# Redesigning an antibody Fv against a Marinobacter SOS cell division inhibitor

The target, an SOS cell division inhibitor from an unclassified Marinobacter, or possibly one domain of it: MPLTLEKLDDLNDELRQALVAENWSGFSDLNSLIQPAVEGVMTSLRAGEVSPEAVQERLETLQSLCLEAQGGAERTREEARAALKDIQRNQQATRAYHNVQGGPAG

The starting Fv: VH: EVQLQQSGAELVRPGASVKLSCTTSGFIFDLFQRHWVKQRPEQGLEWIGRLKIKKGEAKYDPKFQGKATITVDTSSNTAYLHLSSLTSEDTAVYYCDGGSLLEGIFYWGPGTSVTVSS VL: DIVMTQSPSSLTVTTGEKVTMTCKSSQSLYDSDFKRNFLTWYQQKPGQSPKLLIYWASNRYSGVPDRFTGSGSGTDFTLSISGVQAEDLAVYYCQNTYKPPYTFGAGTKLELK

A model of the two together, with the target as the first chain:
């Protein structure tokens, strides 16, 4: 297996590790390696060193990882929003206790 | 959260063998490379080798070929370091390590102390 | 094998000083496909396991204070600490993370005067 294809396989494995660990800064850093890794594999493809099928398989895996990361980040953001809503509700309830006990409406 | 747990301290005799264990939790075991690192008292770090668990591919520093073997049991999420023909130079702390932005070490285990004495 | 040479072997400093330590590899750690230097720095405090500090020569790991700066390329790398604090007293190791065997330097020990 050509070195360029091995490097793309290793990058795919590292991206999956970052996803599982929810290491978003690491995933973002690994993203910067995608373009040069794909360029390397495409060079091997043009040189006849790898099959189009092998390249396609790895690119599909890469695409799937990136889409999954995008969805994962959105879910994390939504969880933070839900937590903020709960905090705000409890803060409002606490203020209501203070207002009933003697504060003028501001 | 990635957690690495290592087996307890070992006191062994010269010429014996020892098998150190390292159990991983908090992520998919098969995706990780498992590195082992040796540290002798008041000395630096020595990379022993690593196993790419998914591929079953191992690489060792030539100094440890014939001395160290890394194996895994995926059913228990446990990696092992087997050290053979122990001498006083094998007295050290052995770290089980995981994770890598292309083969660095993100997660260090707590280390297992091995003492080889007569 | 890539030989990693760290200097100095030890430094004694006063809190607040800037320190610089070097790591030199016998071969280039630059990967032309990834366009990155695969040099990693670790910090080991007394009685503790090492911790990842910097990867790819200059990328700080999550939670690492920005007073730690990694730089350099090819065969010559530097770790700098601007305004050393008591908690920074440790041994610092560089590691070749480009090609196996993934060899370490001998370490630079940072001590308080």
């Amino acid at each position: 297996m050509p070195l360029t294809l091995e490097k793309l396989d290793d990058l795919n494995d590292e991206l999956r590790q970052a996803l599982v660990a929810e290491n978003w800064s690491g995933f973002s850093d690994l993203n910067s390696l995608i373009q040069p890794a794909v360029e390397g594999v495409m060079t091997s493809l043009r040189a006849g060193e790898v099959s189009p099928e092998a390249v396609q398989e790895r690119l599909e895996t890469l695409q799937s990882l990136c889409l999954e990361a995008q969805g994962g980040a959105e879910r994390t953001r939504e969880e933070a929003r839900a937590a903020l809503k709960d905090i705000q509700r409890n803060q409002q309830a606490t203020r209501a206790y203070h207002n009933v006990q003697g504060g003028p409406a501001g | 959260e990635v957690q690495l747990q290592q087996s307890g301290a070992e006191l062994v005799r010269p010429g014996a063998s020892v098998k150190l264990s390292c159990t991983t939790s908090g992520f998919i075991f098969d995706l990780f490379q498992r590195h082992w690192v040796k540290q002798r008292p008041e000395q630096g770090l020595e990379w022993i080798g690593r196993l790419k668990i998914k591929k079953g591919e191992a690489k060792y520093d030539p100094k440890f070929q014939g001395k160290a073997t890394i194996t895994v049991d995926t059913s228990s999420n446990t990696a092992y370091l087997h050290l053979s023909s122990l001498t006083s130079e094998d007295t050290a702390v052995y770290y089980c390590d995981g994770g890598s932005l292309l083969e660095g070490i993100f997660y260090w285990g707590p280390g297992t102390s091995v003492t080889v004495s007569s | 094998d890539i030989v990693m040479t760290q200097s100095p072997s030890s430094l004694t400093v006063t809190t607040g000083e800037k320190v610089t330590m070097t790591c030199k590899s016998s071969q280039s750690l630059y990967d032309s496909d990834f366009k990155r230097n695969f040099l990693t720095w670790y910090q080991q405090k007394p009685g503790q396991s090492p911790k990842l500090l910097i990867y790819w020569a200059s990328n700080r790991y999550s939670g690492v204070p920005d007073r730690f700066t990694g730089s350099g390329s090819g065969t010559d790398f530097t770790l700098s600490i601007s305004g050393v604090q008591a908690e920074d007293l440790a041994v610092y190791y560089c590691q070749n993370t480009y090609k196996p065997p993934y060899t370490f330097g001998a370490g630079t020990k940072l001590e308080l005067k």

The site is largely helical. The heavy chain meets Asp10, Glu14, Arg16, Gln17 and Val20, while the light chain meets Lys7 and a stretch from Asp29 to Ala37. Numbering is sequential along each chain; antibody residues are labelled heavy or light, and unlabelled ones are the target's. All structures and binding effects here are computed, and none has been tested experimentally.

## Trial 1: heavy Phe31 and Gly100

Phenylalanine goes in place of heavy Leu31, which rests against Arg16, and glycine in place of heavy Ser100, which hydrogen-bonds to Glu14. Predicted binding is essentially unchanged, so the starting design stays. The ring still meets Arg16 and glycine only grazes Glu14, suggesting that the serine's bond is dispensable.

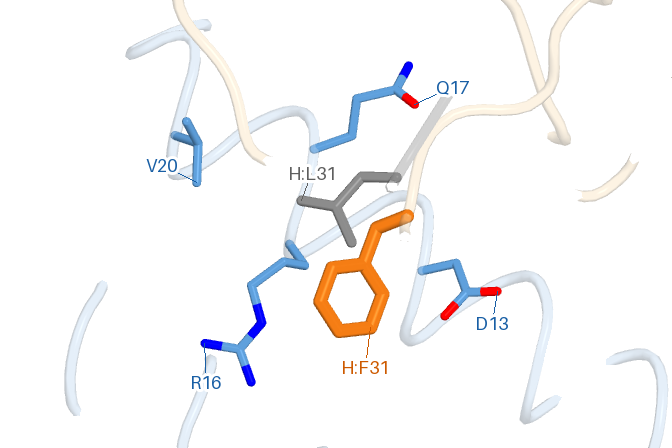
Phenylalanine in place of heavy Leu31 near Arg16 and Val20, with the old side chain gray, the new orange and the target blue. The close-ups each come from a single predicted structure, whose polar contacts are dashed; the discussion ignores those that don't recur across predictions.

## Trial 2: heavy Ile31, light Gly31 and Gly36

Isoleucine replaces heavy Leu31, beside Arg16. Glycines replace light Asp31, salt-bridged to Lys7, and light Arg36, which touches Ser32 and Leu33. The design ranks far worse. No reliable pose emerges, though the glycines may loosen the light-chain loop.

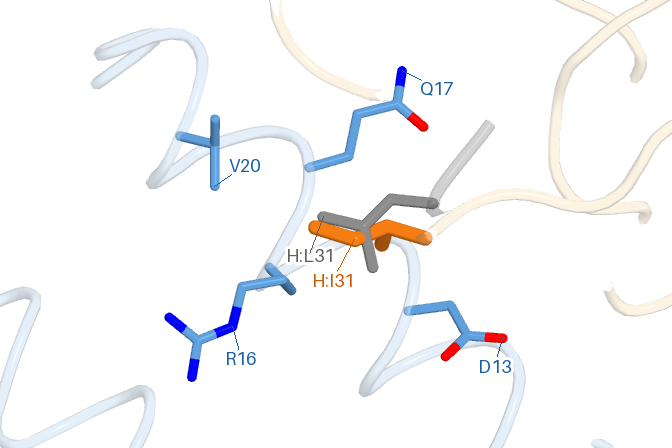
Isoleucine in place of heavy Leu31 near Arg16 and Val20.

## Trial 3: heavy Tyr27 and Arg101, light Pro31 and Trp55

Tyrosine replaces heavy Phe27, against Val20, and arginine replaces heavy Leu101, backbone-bonded to Glu14. Proline replaces light Asp31, Lys7's partner, and tryptophan replaces light Tyr55, hydrogen-bonded to Asp29. Predicted affinity decreases sharply. The pose is too uncertain to reveal a cause.

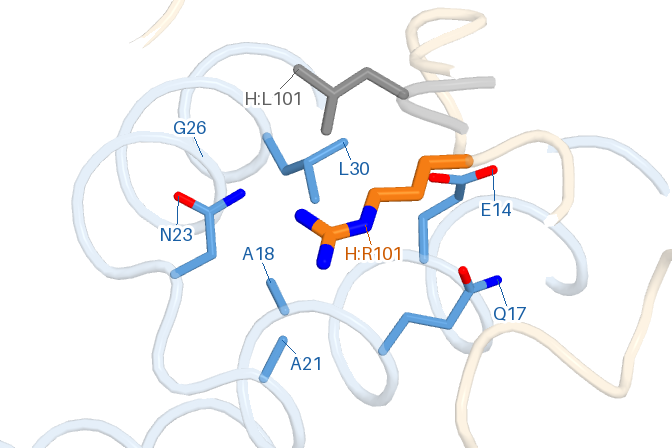
Arginine in place of heavy Leu101, laid onto the earlier pose near Glu14 and Gln17.

## Trial 4: heavy Thr52, Glu100 and His107, light Gly36

Threonine replaces heavy Lys52, salt-bridged to Asp10; glutamate, heavy Ser100 at Glu14; histidine, heavy Tyr107 near Ala21; and glycine, light Arg36 on Leu33. Predicted binding is much weaker, with no dependable pose. Removing positive charge and adding negative plausibly suits this acidic helix poorly.

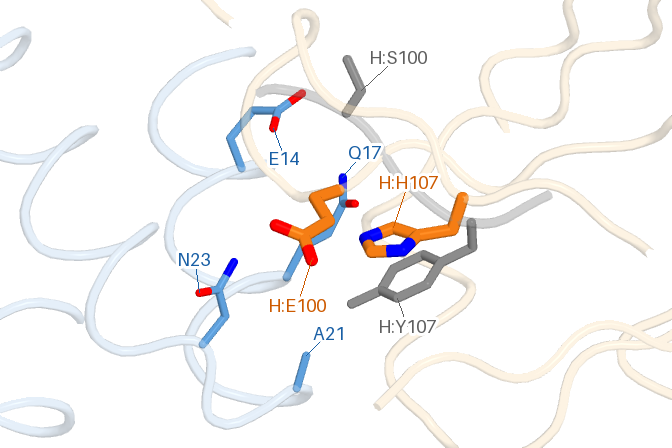
Heavy Glu100 and His107, laid onto the earlier pose near Glu14 and Ala21.

## Trial 5: heavy Tyr100 and Trp107, light Met34 and Ile35

Tyrosine replaces heavy Ser100 at Glu14, and tryptophan heavy Tyr107 near Ala21. Methionine replaces light Phe34, which lies against Lys7, Leu33 and Ala37, and isoleucine replaces light Lys35, which has no lasting contact. This ranks far worse and cannot be placed reliably. Crowding at heavy position 100 is one possibility.

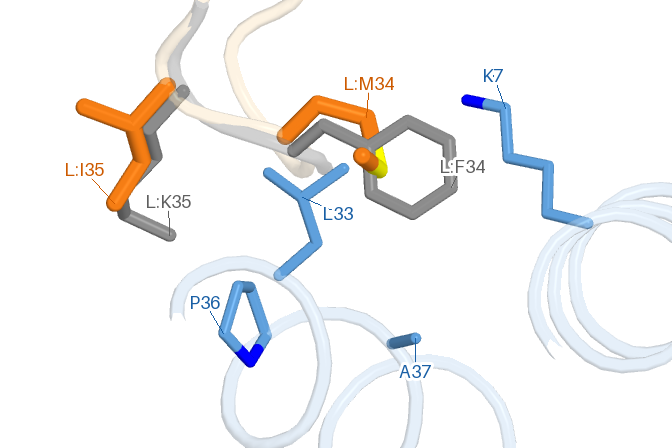
Light Met34 and Ile35, laid onto the earlier pose near Lys7 and Leu33.

## Trial 6: heavy Ser27 and Leu55

Serine goes in place of heavy Phe27, against Val20, and leucine in place of heavy Lys55, which brushes Asp10. Predicted affinity decreases. Neither newcomer holds a contact, so lost hydrophobic cover and lost charge could both contribute.

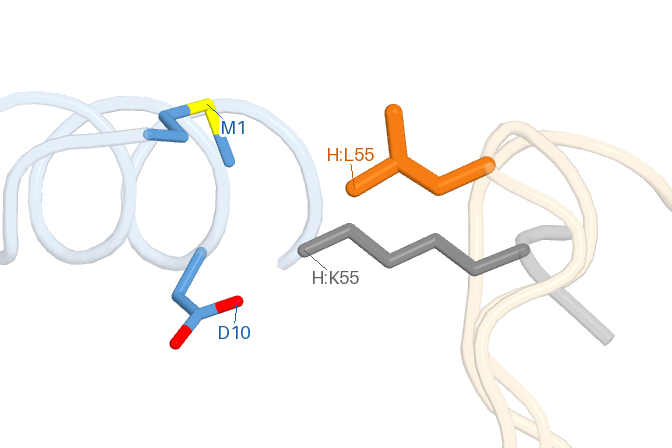
Leucine in place of heavy Lys55 near Asp10.

## Trial 7: heavy Thr100, light Tyr36 and Trp55

Threonine replaces heavy Ser100 at Glu14, tyrosine replaces light Arg36 at Ser32 and Leu33, and tryptophan replaces light Tyr55 at Asp29. The result ranks far worse. Without a trustworthy pose, the cause stays open.

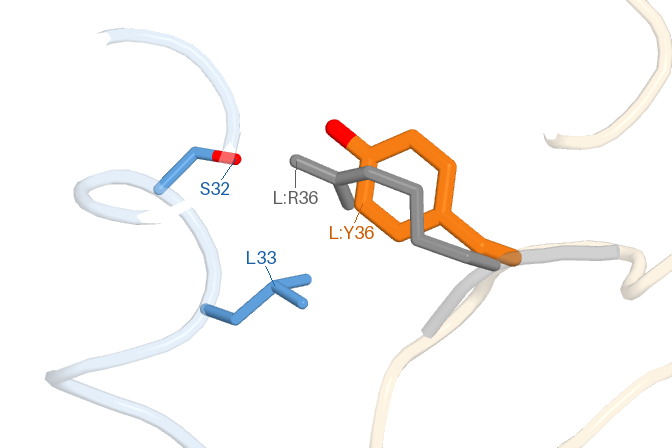
Tyrosine in place of light Arg36, laid onto the earlier pose near Ser32 and Leu33.

## Trial 8: heavy Gly31, Val100 and Asp102, light Lys36

Glycine replaces heavy Leu31 at Arg16; valine, heavy Ser100 at Glu14; and lysine, light Arg36 at Leu33. Aspartate replaces heavy Leu102, which nestles against Asp10, Leu11 and Glu14. Predicted binding is far weaker and the pose unresolved. A carboxylate among those acids is a likely liability.

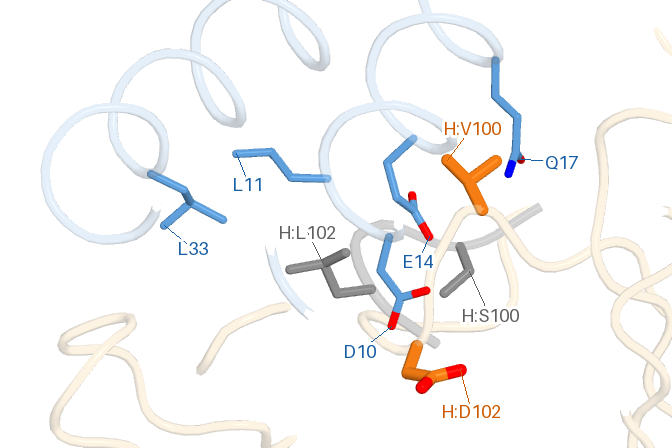
Heavy Asp102 and Val100, laid onto the earlier pose near Asp10, Leu11 and Glu14.

## Trial 9: heavy Arg54, Arg99 and Tyr101, light Gly36

Arginines replace heavy Lys54 and heavy Gly99, which graze Asp13 and Gln17 respectively. Tyrosine replaces heavy Leu101 at Glu14, and glycine light Arg36 at Leu33. Predicted affinity decreases steeply, again without a credible pose. Every variant at light position 36 fares badly, but always alongside other substitutions.

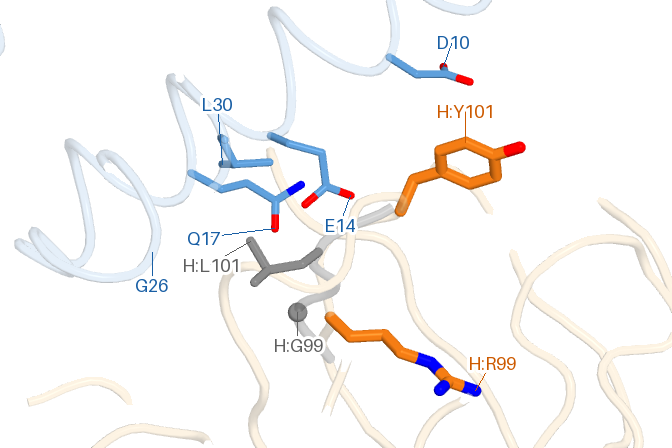
Heavy Tyr101 and Arg99, laid onto the earlier pose near Glu14 and Gln17.

## Trial 10: heavy Asn30 and Arg52

Asparagine goes in place of heavy Asp30, which has no stable contact, and arginine in place of heavy Lys52, salt-bridged to Asp10. Predicted binding is stronger, making this the best design so far.

The pose shifts. Heavy Arg52 bridges Glu6, Asp10 and Asp13, heavy Arg50 pairs with Glu6, and heavy Gln33 bonds to Asp10 and Asp13, while light Asp31 and light Asp33 release Lys7. The broad guanidinium group probably suits clustered acids, although heavy Asn30, still out of contact, also removes a negative charge.

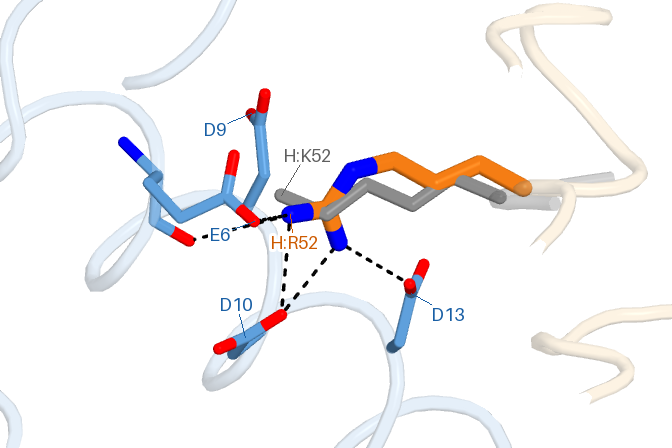
Arginine in place of heavy Lys52 among Glu6, Asp10 and Asp13, with the old binder laid onto the new pose.

## Trial 11: heavy Leu29 and Lys99, light Leu38 and Asn98

Leucine replaces heavy Phe29 and lysine heavy Gly99, neither in regular contact. Leucine replaces light Phe38, against Lys7, and asparagine light Tyr98, against Leu3 and Lys7. The variant ranks far worse. Both light-chain contacts vanish and heavy Gln33 loses its bonds as the pose moves; new heavy-chain salt bridges apparently cannot compensate.

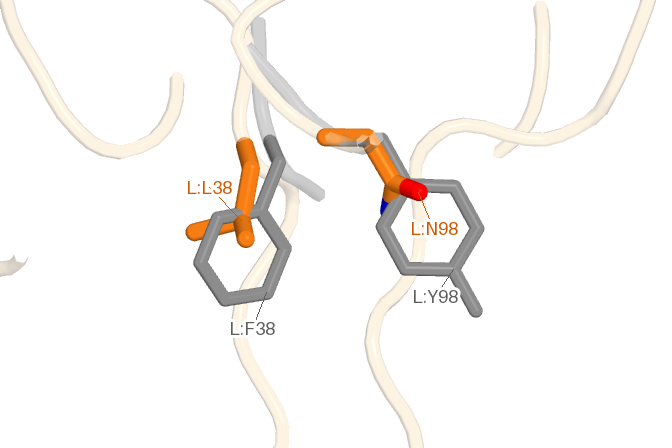
Light Asn98 and Leu38, with the old binder laid onto the new pose and no target residue close enough to draw.

## Trial 12: heavy Pro32, Met34, Phe54 and Arg103

Proline replaces heavy Phe32, against Gln17, and methionine replaces heavy Arg34, which makes no consistent contact. Phenylalanine replaces heavy Lys54, close to Arg16, and arginine replaces heavy Glu103, close to Glu14. Predicted affinity increases, and all four carry forward.

Heavy Pro32 fits against Asp13, Glu14 and Gln17, and heavy Phe54 covers Arg16, Gln17 and Val20. Heavy Arg103 keeps the backbone bond to Glu14 and reaches Leu30. Relief of like-charge repulsion probably helps, though no substitution is isolated.

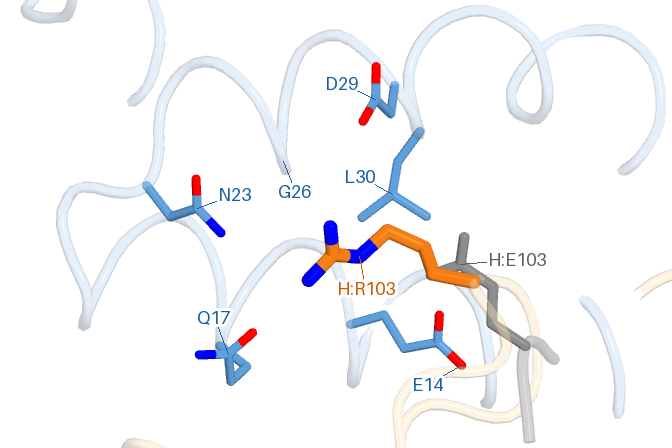
Arginine in place of heavy Glu103 near Glu14 and Leu30.

## Trial 13: heavy Tyr30, Leu50 and Ile103

Tyrosine replaces heavy Asn30, now backbone-bonded to Gln17; leucine, heavy Arg50, paired with Glu6; and isoleucine, heavy Arg103, at Glu14 and Leu30. It ranks worse than the best design so far. In a shifted pose, tyrosine meets Ala21 and Asn23, and isoleucine meets Asp29 and Leu30. That packing seems a poor trade for the lost polar bonds.

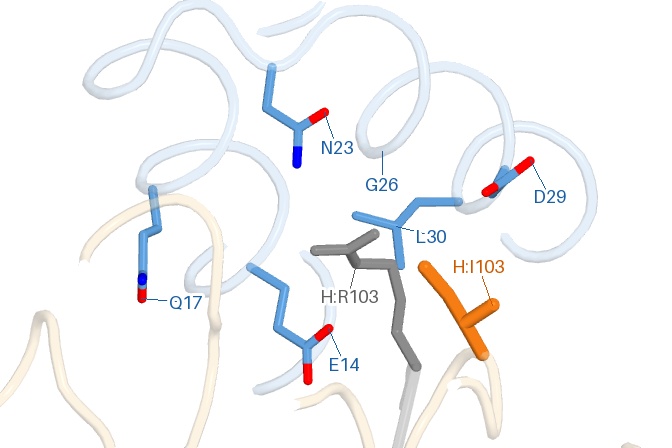
Isoleucine in place of heavy Arg103 near Glu14, Asp29 and Leu30.

## Trial 14: heavy Met30 and Ala32

Methionine goes in place of heavy Asn30, bonded to Gln17, and alanine in place of heavy Pro32, against Asp13, Glu14 and Gln17. Predicted binding is weaker. Methionine finds no partner and alanine only skims Gln17, perhaps because the loop relaxes without proline.

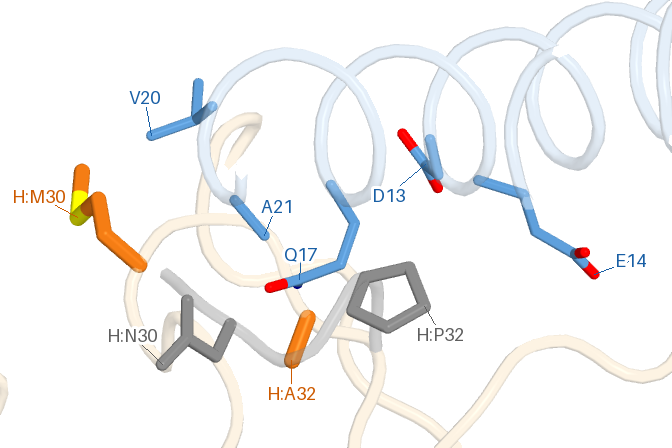
Heavy Ala32 and Met30 near Asp13, Glu14 and Gln17.

## Trial 15: heavy Phe30 and Asn32

At the same positions beside Gln17, phenylalanine replaces heavy Asn30 and asparagine heavy Pro32. The pair ranks worse. Neither engages firmly, and heavy Phe54 slips off Gln17 and Val20, suggesting that this loop helps seat its neighbor.

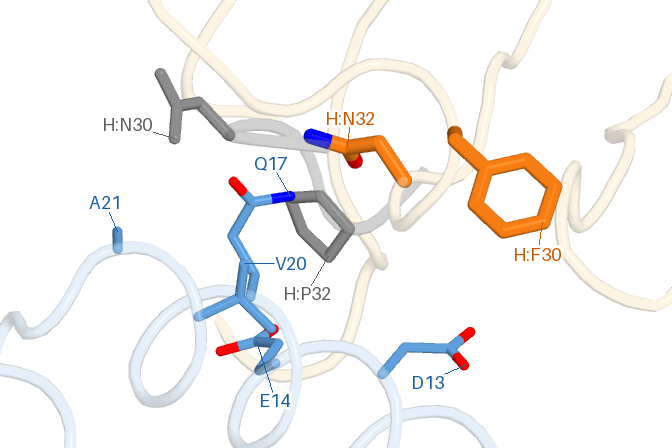
Heavy Asn32 and Phe30 near Gln17 and Val20.

## Trial 16: heavy Trp29, Leu30 and Gly101, light Asp34

Tryptophan replaces heavy Phe29, grazing Gln17 and Val20; leucine, heavy Asn30 at Gln17; and glycine, heavy Leu101, grazing Asp10. Aspartate replaces light Phe34, against Lys7, Leu33, Pro36 and Ala37. Predicted affinity decreases. Leucine keeps the Gln17 bond and aspartate pairs with Lys7, but lost packing at Leu33, Ala37 and around heavy Phe54 may outweigh this.

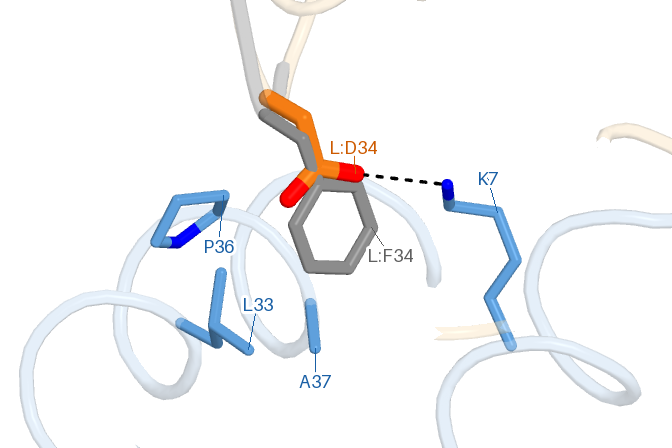
Aspartate in place of light Phe34 near Lys7, Leu33 and Ala37.

## Trial 17: heavy Tyr32 and Phe52

Tyrosine replaces heavy Pro32, against Asp13, Glu14 and Gln17, and phenylalanine replaces heavy Arg52, bridging Glu6, Asp10 and Asp13. Predicted binding is much weaker. Tyrosine retains only Gln17 and phenylalanine only Asp9; leaving the acid cluster without its arginine is the likeliest cost.

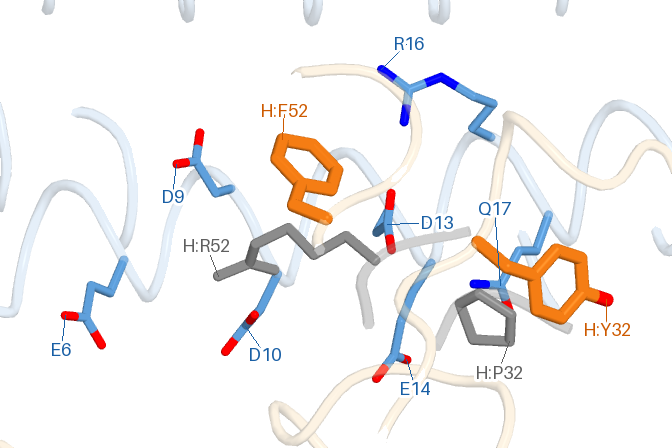
Heavy Phe52 and Tyr32 near Glu6, Asp10, Asp13 and Gln17.

## Trial 18: heavy Ala100 and Lys101, light Phe98

Alanine replaces heavy Ser100, hydrogen-bonded to Glu14, and lysine replaces heavy Leu101, grazing Asp10. Phenylalanine replaces light Tyr98, against Leu3 and Lys7. The design ranks better, and these substitutions are kept.

Alanine still touches Glu14, while lysine forms a salt bridge to Asp10 and a backbone bond to Glu14. Phenylalanine keeps only Leu3, and Lys7 returns to light Asp31 and light Asp33. Better charge pairing is a reasonable explanation, with the credit shared.

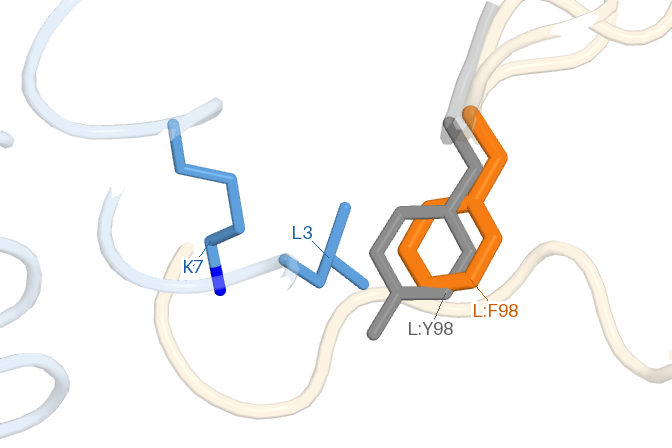
Phenylalanine in place of light Tyr98 near Leu3 and Lys7.

## What the target wants

The best design overall combines trials 10, 12 and 18. It ranks far better than the start, with a confidently modelled interface.

Its sequence: VH: EVQLQQSGAELVRPGASVKLSCTTSGFIFNLPQMHWVKQRPEQGLEWIGRLRIFKGEAKYDPKFQGKATITVDTSSNTAYLHLSSLTSEDTAVYYCDGGAKLRGIFYWGPGTSVTVSS VL: DIVMTQSPSSLTVTTGEKVTMTCKSSQSLYDSDFKRNFLTWYQQKPGQSPKLLIYWASNRYSGVPDRFTGSGSGTDFTLSISGVQAEDLAVYYCQNTFKPPYTFGAGTKLELK

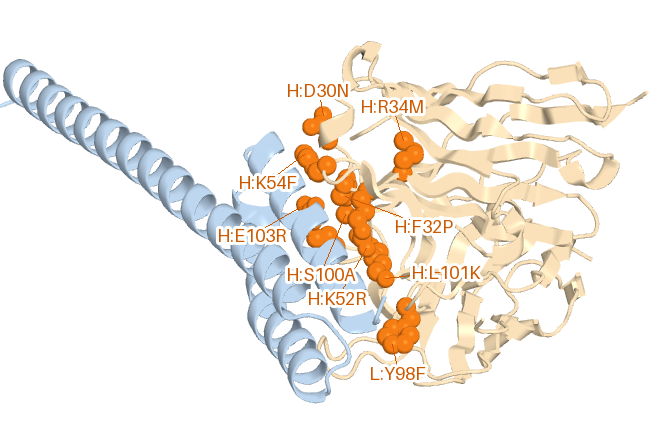
The final complex, target pale blue and binder pale orange, with side chains that differ from the start as orange spheres.

The predictions favor positive side chains facing the acids from Glu6 to Glu14: arginine at heavy 50, 52 and 103, and lysine at heavy 55 and 101. Around Gln17 they favor asparagine at heavy 30, proline at heavy 32 and an uncharged ring at heavy 54. Heavy 100 does best small, beside a leucine at heavy 102 that covers Leu11 and Leu33. The light chain supplies aspartates at 31 and 33 for Lys7, and aromatic rings at 34 and 98 for Leu33 and Leu3.

The predictions argue against like charges near Glu14 or Arg16, bulk at heavy 99 or 100, and hydrophobic replacements for the arginines facing the acids. Since every trial combines substitutions, these single-position preferences remain inferences.